Q: How can a small helical binder grip a site where exposed hydrophobic side chains lie among lysines and arginines, many of them on loops? The target is excinuclease Cho from Bacillales, and the binder is a 63-residue minibinder.

Target sequence: MIKIDTNSSVFLIEREDIEEGIKTLRKRSRIPVLSNGIYRLYDSEGVLLYIGKGKKVLNRVIEHMTGKSENTRRFYKQIERSEIHILPFYTERKIVDLEQYLIKIFNPKYNRLKWSDGAVLAGSKYFEI

Starting binder: MTEHEAAQEVKRKVDAAGDRYWDAVDALGDGSGPEEKRIYDELEAEIERLYEELQALLERIAQ

Computed backbone of the complex, before any changes:
Amino acid sequence: MIKIDTNSSVFLIEREDIEEGIKTLRKRSRIPVLSNGIYRLYDSEGVLLYIGKGKKVLNRVIEHMTGKSENTRRFYKQIERSEIHILPFYTERKIVDLEQYLIKIFNPKYNRLKWSDGAVLAGSKYFEI
Amino acid sequence: MTEHEAAQEVKRKVDAAGDRYWDAVDALGDGSGPEEKRIYDELEAEIERLYEELQALLERIAQ
């Protein structure tokens, strides 16, 4: 029997983990340096704010939570918790497809804000990344 | 060796290189010099090469 996707993992990052120390967080998390994954960003009330993807997922999440990412800079202070899913056996195309699917299904609050200046509308719409 | 087994082997190499990368980060502290930076760059380059090798295998498997 051949298994190819046996190392998928879920990691949780809180804002307090960032504030405690990024160096310590990187060491303690055991998140792979380079592996395809997705992440979900939540506020303190559990509202899903944003879904994204990357191959340096921890770096991406740190950038989002510290206001270093253009895509999330307008709301980064709301981000309290991040859920990281590492998917080492996904191709880059498959990760893009998965991200688009998850954005469609879960309708995160801010995935479409880069098109709208004035409104956070109920039932956010999807766009390809 | 099948392409699936090859992908698993490359993934193991990526993980091992990642472990060495984090060990190097821990060892270097605040005042890293040029030699320490070179070590980071070499490890990061190895990880990227292995990642690309893994992606190539996965693309062949996926068609």
């Amino acid at each position: 029997m051949i298994k190819i996707d046996t190392n998928s993992s879920v990691f949780l990052i809180e804002r307090e983990d960032i504030e405690e120390g990024i160096k310590t967080l990187r060491k303690r998390s055991r998140i792979p340096v380079l592996s395809n994954g997705i992440y979900r960003l939540y506020d303190s009330e559990g509202v899903l704010l944003y879904i994204g993807k990357g191959k340096k997922v921890l770096n991406r999440v740190i950038e989002h939570m510290t206001g270093k990412s253009e895509n999330t800079r307008r709301f980064y202070k709301q981000i309290e918790r991040s859920e990281i899913h590492i998917l080492p056996f996904y191709t880059e195309r498959k990760i893009v497809d998965l991200e688009q699917y998850l954005i469609k299904i879960f309708n995160p609050k801010y995935n479409r804000l880069k098109w709208s200046d004035g409104a956070v509308l109920a039932g956010s719409k999807y766009f390809e990344i | 060796m099948t392409e699936h087994e090859a992908a698993q082997e490359v993934k193991r190499k990526v993980d091992a290189a990642g472990d060495r990368y984090w060990d190097a980060v821990d060892a270097l502290g605040d005042g890293s010099g040029p030699e320490e930076k070179r070590i980071y760059d070499e490890l990061e380059a190895e990880i990227e090469r292995l990642y690309e090798e893994l992606q190539a295998l996965l693309e062949r498997i996926a068609q």

A: It has to cover the nonpolar groups while leaving the charged ones with water or a partner. At the start, its two helices meet the target around R26 and K27, V33 to N36, K55 and K56, and P88 to E92. All structures and outcomes here are computed, with effects judged by a prediction model's interface score and nothing measured in a lab.

Q: What does the first trial, A7I+Q55L, do?

A: The pair is predicted to bind more weakly than the start, which remains the current lead. Binder A7 only grazes target F89, while binder Q55 hydrogen-bonds to the backbone of target Y90 and E92. Leucine cannot make those bonds, but the variant has no reliable pose, and either mutation could be responsible.

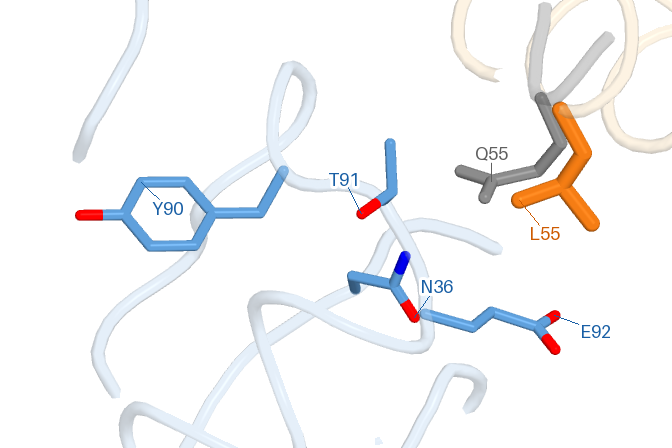
Q55L laid onto the earlier pose, with the old side chain gray, the new one orange, and target N36, Y90, T91 and E92 blue. Dashes in these pictures mark polar contacts in a single prediction; the text goes by what most predictions agree on, which may be fewer bonds.

Q: What about V14L, in helix 1?

A: It gives a predicted gain and becomes the current lead. Both side chains just brush target L34, and binder D26 loses its salt bridge to target K27, so the contacts do not explain the gain. Leucine's greater preference for helices may help.

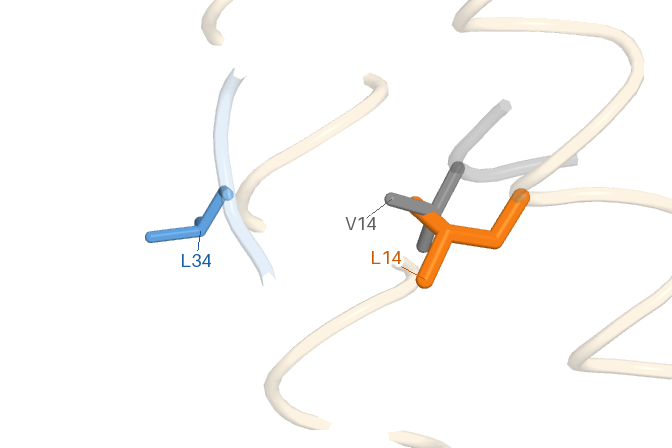
V14L beside target L34.

Q: And L54I, in helix 2?

A: The predicted effect is strongly negative. Leucine lightly touches target P88 and F89, whereas isoleucine reaches only P88. Binder D23 gains a salt bridge to target R30 and binder L58 gains contact with target T91, without compensating. Branching next to the backbone may disturb the local fit.

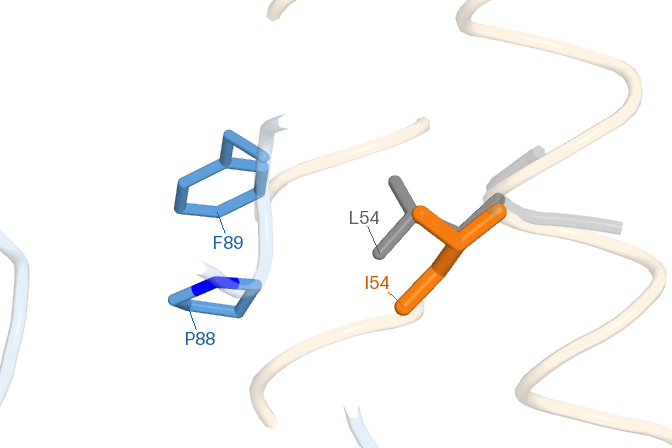
L54I with target P88 and F89.

Q: How does L58K fare?

A: It is predicted to bind much more weakly. Binder L58, in helix 2, rests against target F89, and with lysine no dependable pose emerges. A charged tip is probably a poor substitute for leucine's branched hydrocarbon against this ring.

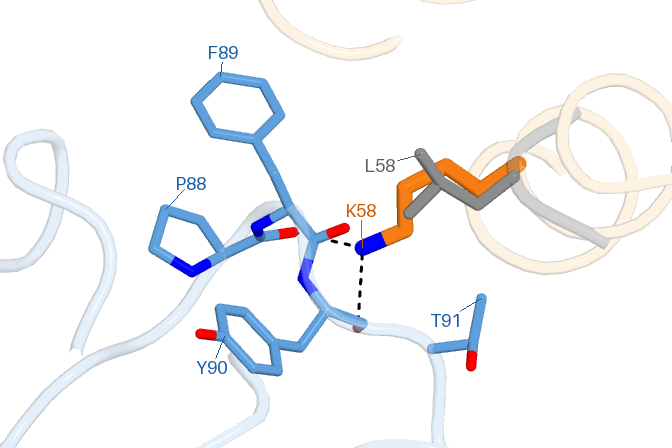
L58K facing target P88, F89, Y90 and T91.

Q: What happens with Y51K?

A: There is a large predicted loss. From helix 2, binder Y51 lies against target L34, S35, N36 and K55 and hydrogen-bonds to N36 and E92. The variant cannot be placed confidently, plausibly because lysine replaces neither the broad ring nor its hydroxyl.

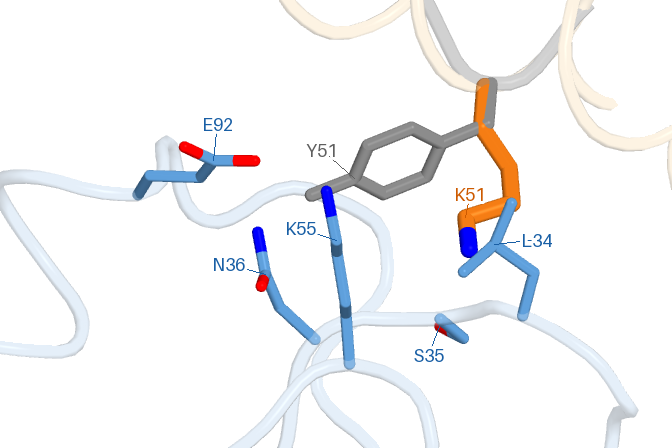
Y51K laid onto the earlier pose, among target L34, S35, N36, K55 and E92.

Q: And E48Y, one turn away?

A: It is inferior by the score. Tyrosine keeps glutamate's contact with target L34 and adds packing and a hydrogen bond to target K56, while binder D26 again touches and forms a salt bridge with target K27. These added contacts leave the loss unexplained.

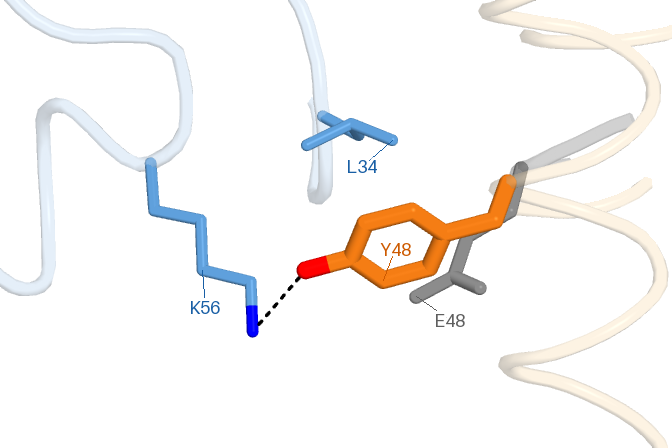
E48Y near target L34 and K56.

Q: What does K11G+D26L do in helix 1?

A: Predicted binding is far weaker. In the current lead, binder K11 leans on target P88 and F89, and binder D26 forms a salt bridge with target R30. Glycine removes the packing side chain and can loosen a helix, while leucine removes the charge. The variant's pose is uncertain, and the two effects cannot be separated.

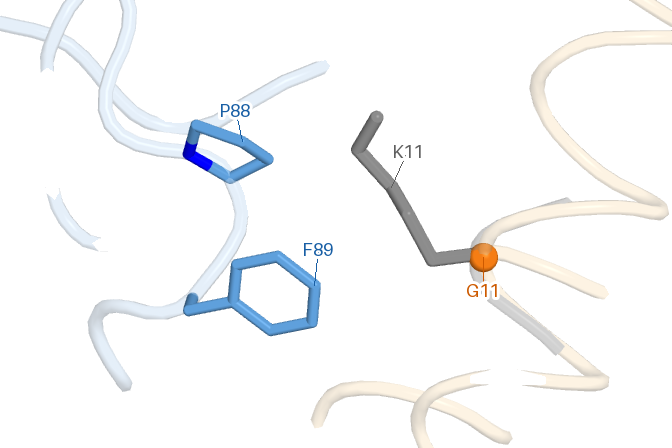
K11G laid onto the earlier pose, beside target P88 and F89.

Q: How about V25D?

A: The score is essentially unchanged, so the current lead stays. Valine contacts target K27, whereas aspartate only skims target K23. Its binder neighbor D26 picks up packing and a salt bridge with K27, which may offset the lost contact.

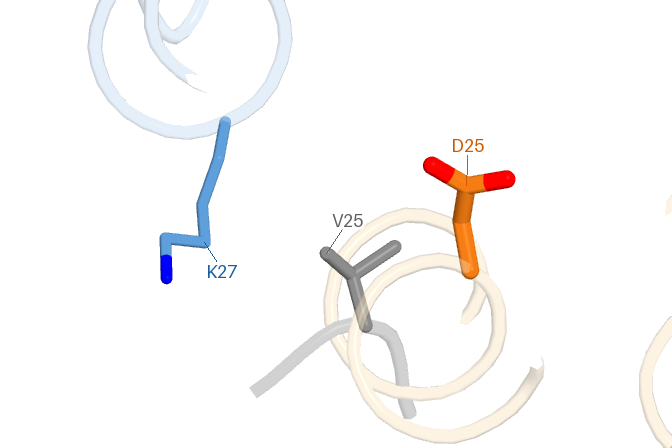
V25D next to target K27.

Q: What comes of Y51D+E59K?

A: The pair is far inferior by the score. Aspartate removes the ring that spans target L34 to N36, and lysine reverses the charge of a side chain resting on target T91. No trustworthy pose results. Losing the tyrosine could suffice, judging by Y51K, but neither mutation is isolated here.

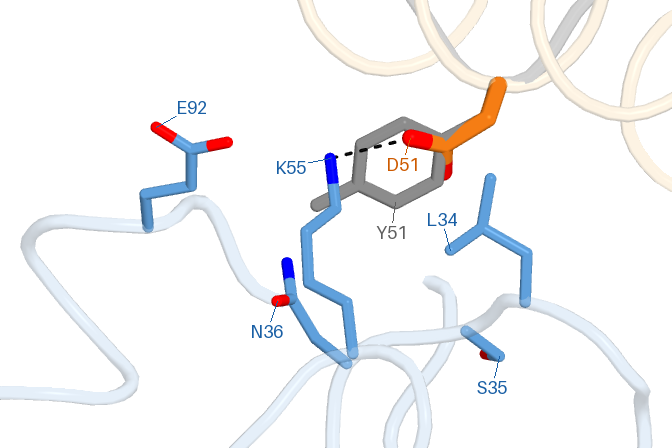
Y51D with target L34, S35, N36, K55 and E92.

Q: And L58G?

A: It brings a large predicted loss. Glycine leaves nothing to cover target F89 and favors a helix less, and the binder's placement becomes unreliable. Together with L58K, this suggests that the position needs nonpolar bulk.

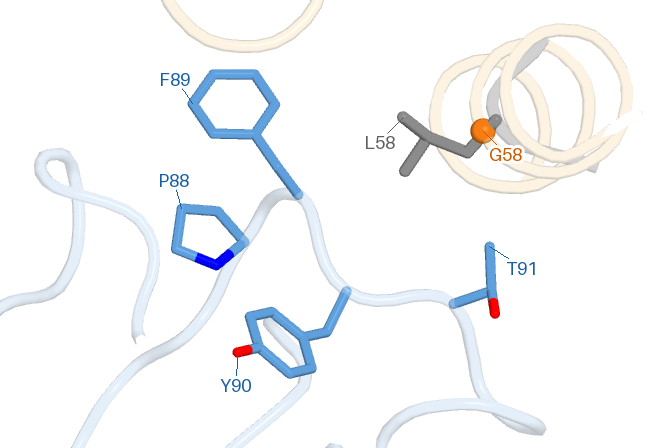
L58G opposite target P88, F89, Y90 and T91.

Q: What is the effect of Y21I?

A: The variant is predicted to bind far more weakly. Binder Y21, in helix 1, sits against target V33, and isoleucine yields no convincing pose. Hydrophobicity alone seems insufficient, so the ring's reach or shape may matter.

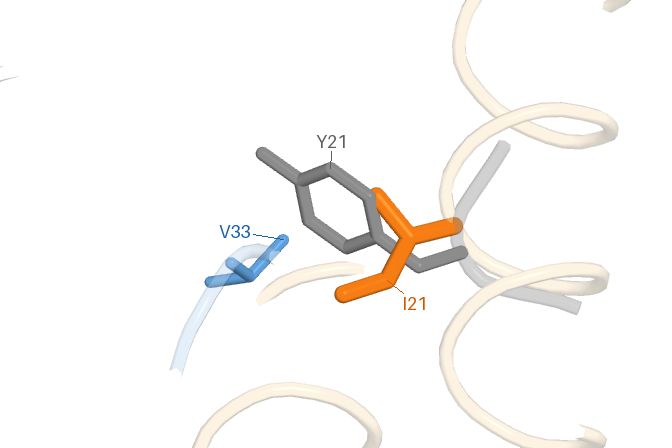
Y21I laid onto the earlier pose, near target V33.

Q: What about A62L, near the end of helix 2?

A: Its predicted effect is negative. Alanine has no consistent target contact, while leucine reaches target T91 and K94. The contacts give no clear cause, though these polar neighbors may offer leucine little reward.

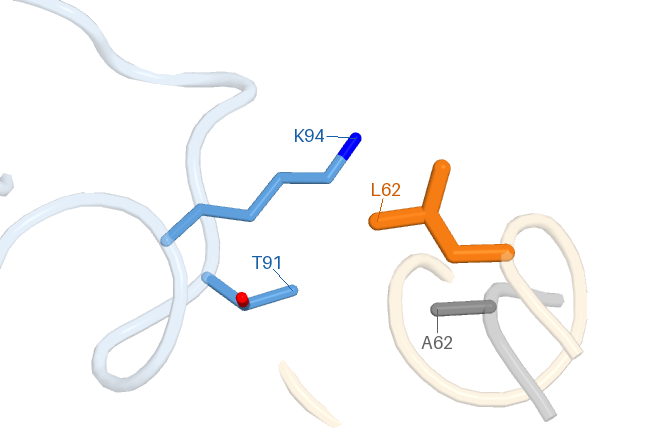
A62L beside target T91 and K94.

Q: How does Q8E+L58M do?

A: A large loss is predicted. Binder Q8 and L58 both touch target F89, from different helices, and the variant has no secure pose. A new charge by the ring could be costly, as could methionine's flexibility, but this trial cannot say which.

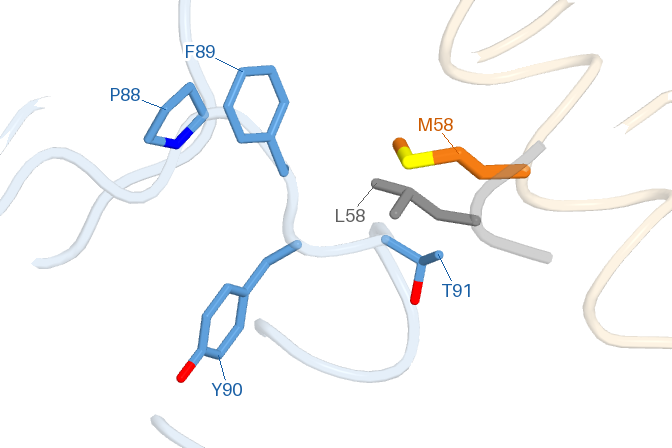
L58M with target P88, F89, Y90 and T91.

Q: And E5H?

A: The predicted effect is neutral, and it is not carried forward. Neither side chain at this early helix 1 position holds a contact with the target, which fits that result.

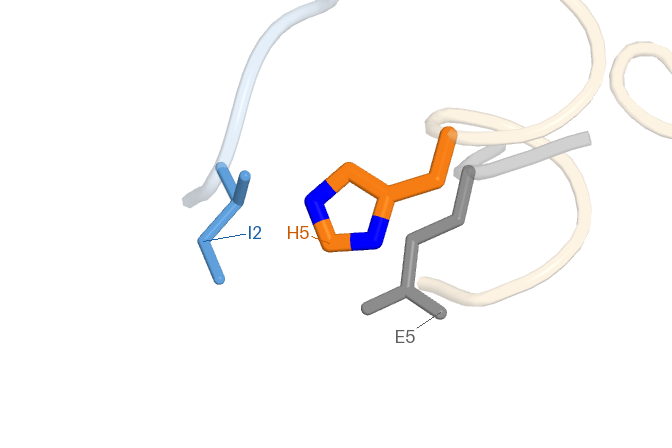
E5H shown with target I2.

Q: What does A7L do?

A: It is predicted to bind more weakly. Leucine turns alanine's glancing touch on target F89 into full packing, so lost contact is not the cause. Extra bulk may shift how the helix sits, which would also fit the pair containing A7I.

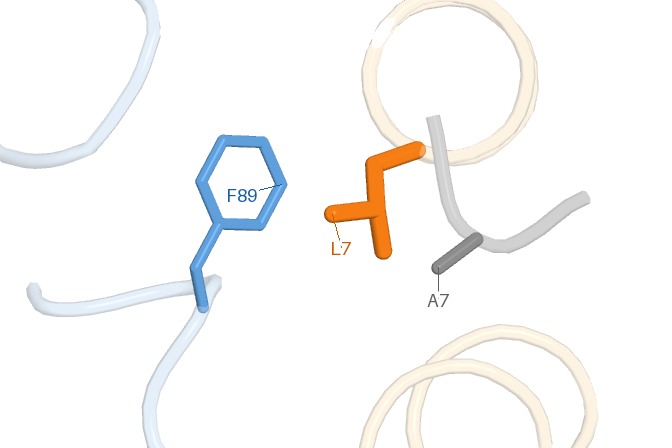
A7L next to target F89.

Q: What about E9L+D19L?

A: This pair is predicted to bind more tightly, and both mutations join V14L in the current lead. Neither helix 1 position steadily contacts the target, before or after. Elsewhere, binder Y21 gains a hydrogen bond to target R26, and binder V25 and D26 settle against target K23 and K27, respectively. The effect looks indirect, perhaps through a steadier helix, and neither mutation can be credited alone.

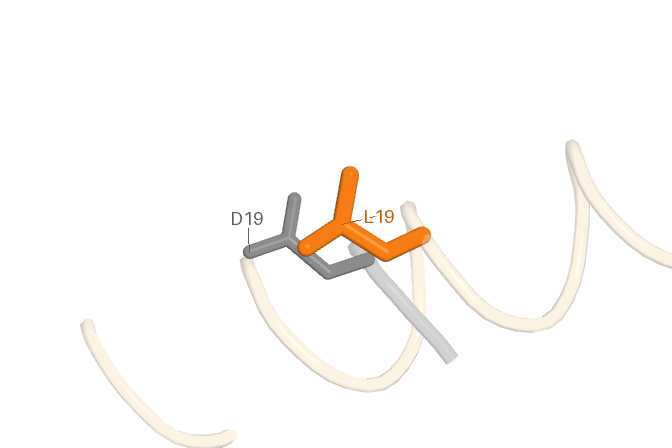
D19L, with no target residue close enough to be drawn.

Q: How does Q8M compare?

A: It is about level by the score, so the current lead keeps glutamine. Methionine lies against target F89 as glutamine does, suggesting that the amide is dispensable for this contact.

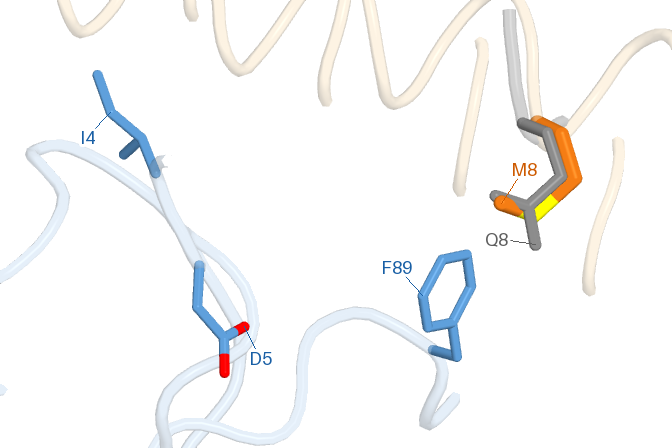
Q8M with target I4, D5 and F89.

Q: And W22F?

A: It is superior by the score and is carried forward. Tryptophan contacts target K27 and R30, and phenylalanine keeps both and adds R26, although binder D26 stops packing against K27. The smaller ring may fit better among the hydrocarbon stems of these basic side chains.

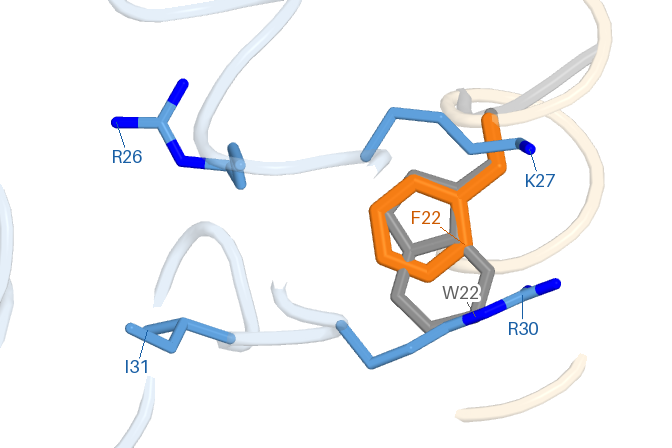
W22F among target R26, K27, R30 and I31.

Q: Which design ranks highest overall?

A: The one carrying E9L+V14L+D19L+W22F, which has a confidently modelled interface and is predicted to bind far more tightly than the start.

Its sequence: MTEHEAAQLVKRKLDAAGLRYFDAVDALGDGSGPEEKRIYDELEAEIERLYEELQALLERIAQ

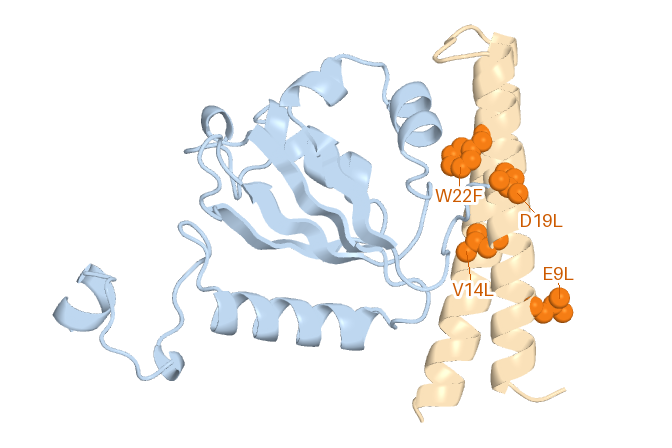
The whole final complex, with the target pale blue, the binder pale orange, and side chains that differ from the start as orange spheres.

Q: What does this target want from a binder?

A: The predictions favor aromatic side chains at three binder positions: Y51 against target L34, S35 and K55 with a hydrogen bond to N36, Y21 on target V33 with a hydrogen bond to R26, and F22 along target R26, K27 and R30. Around target P88 and F89, they favor leucine at binder 54 and 58, glutamine or methionine at 8 and a small residue at 7, with K11 retained on less direct evidence. Leucine is also preferred at 14, and at 9 and 19 as a pair.

In the best model, binder I47 and E48 cover target L34, while polar links join binder Q55 to the backbone of target Y90 and E92, binder D26 to target K27, and binder D30 to target K23 and T24. Those links are not tested individually.

The predictions disfavor removing the rings at binder 21 or 51, putting lysine or glycine at 58, and using isoleucine at 54. They also disfavor the larger side chains tried at 7, 48 and 62, each of which adds contact yet is predicted to weaken binding.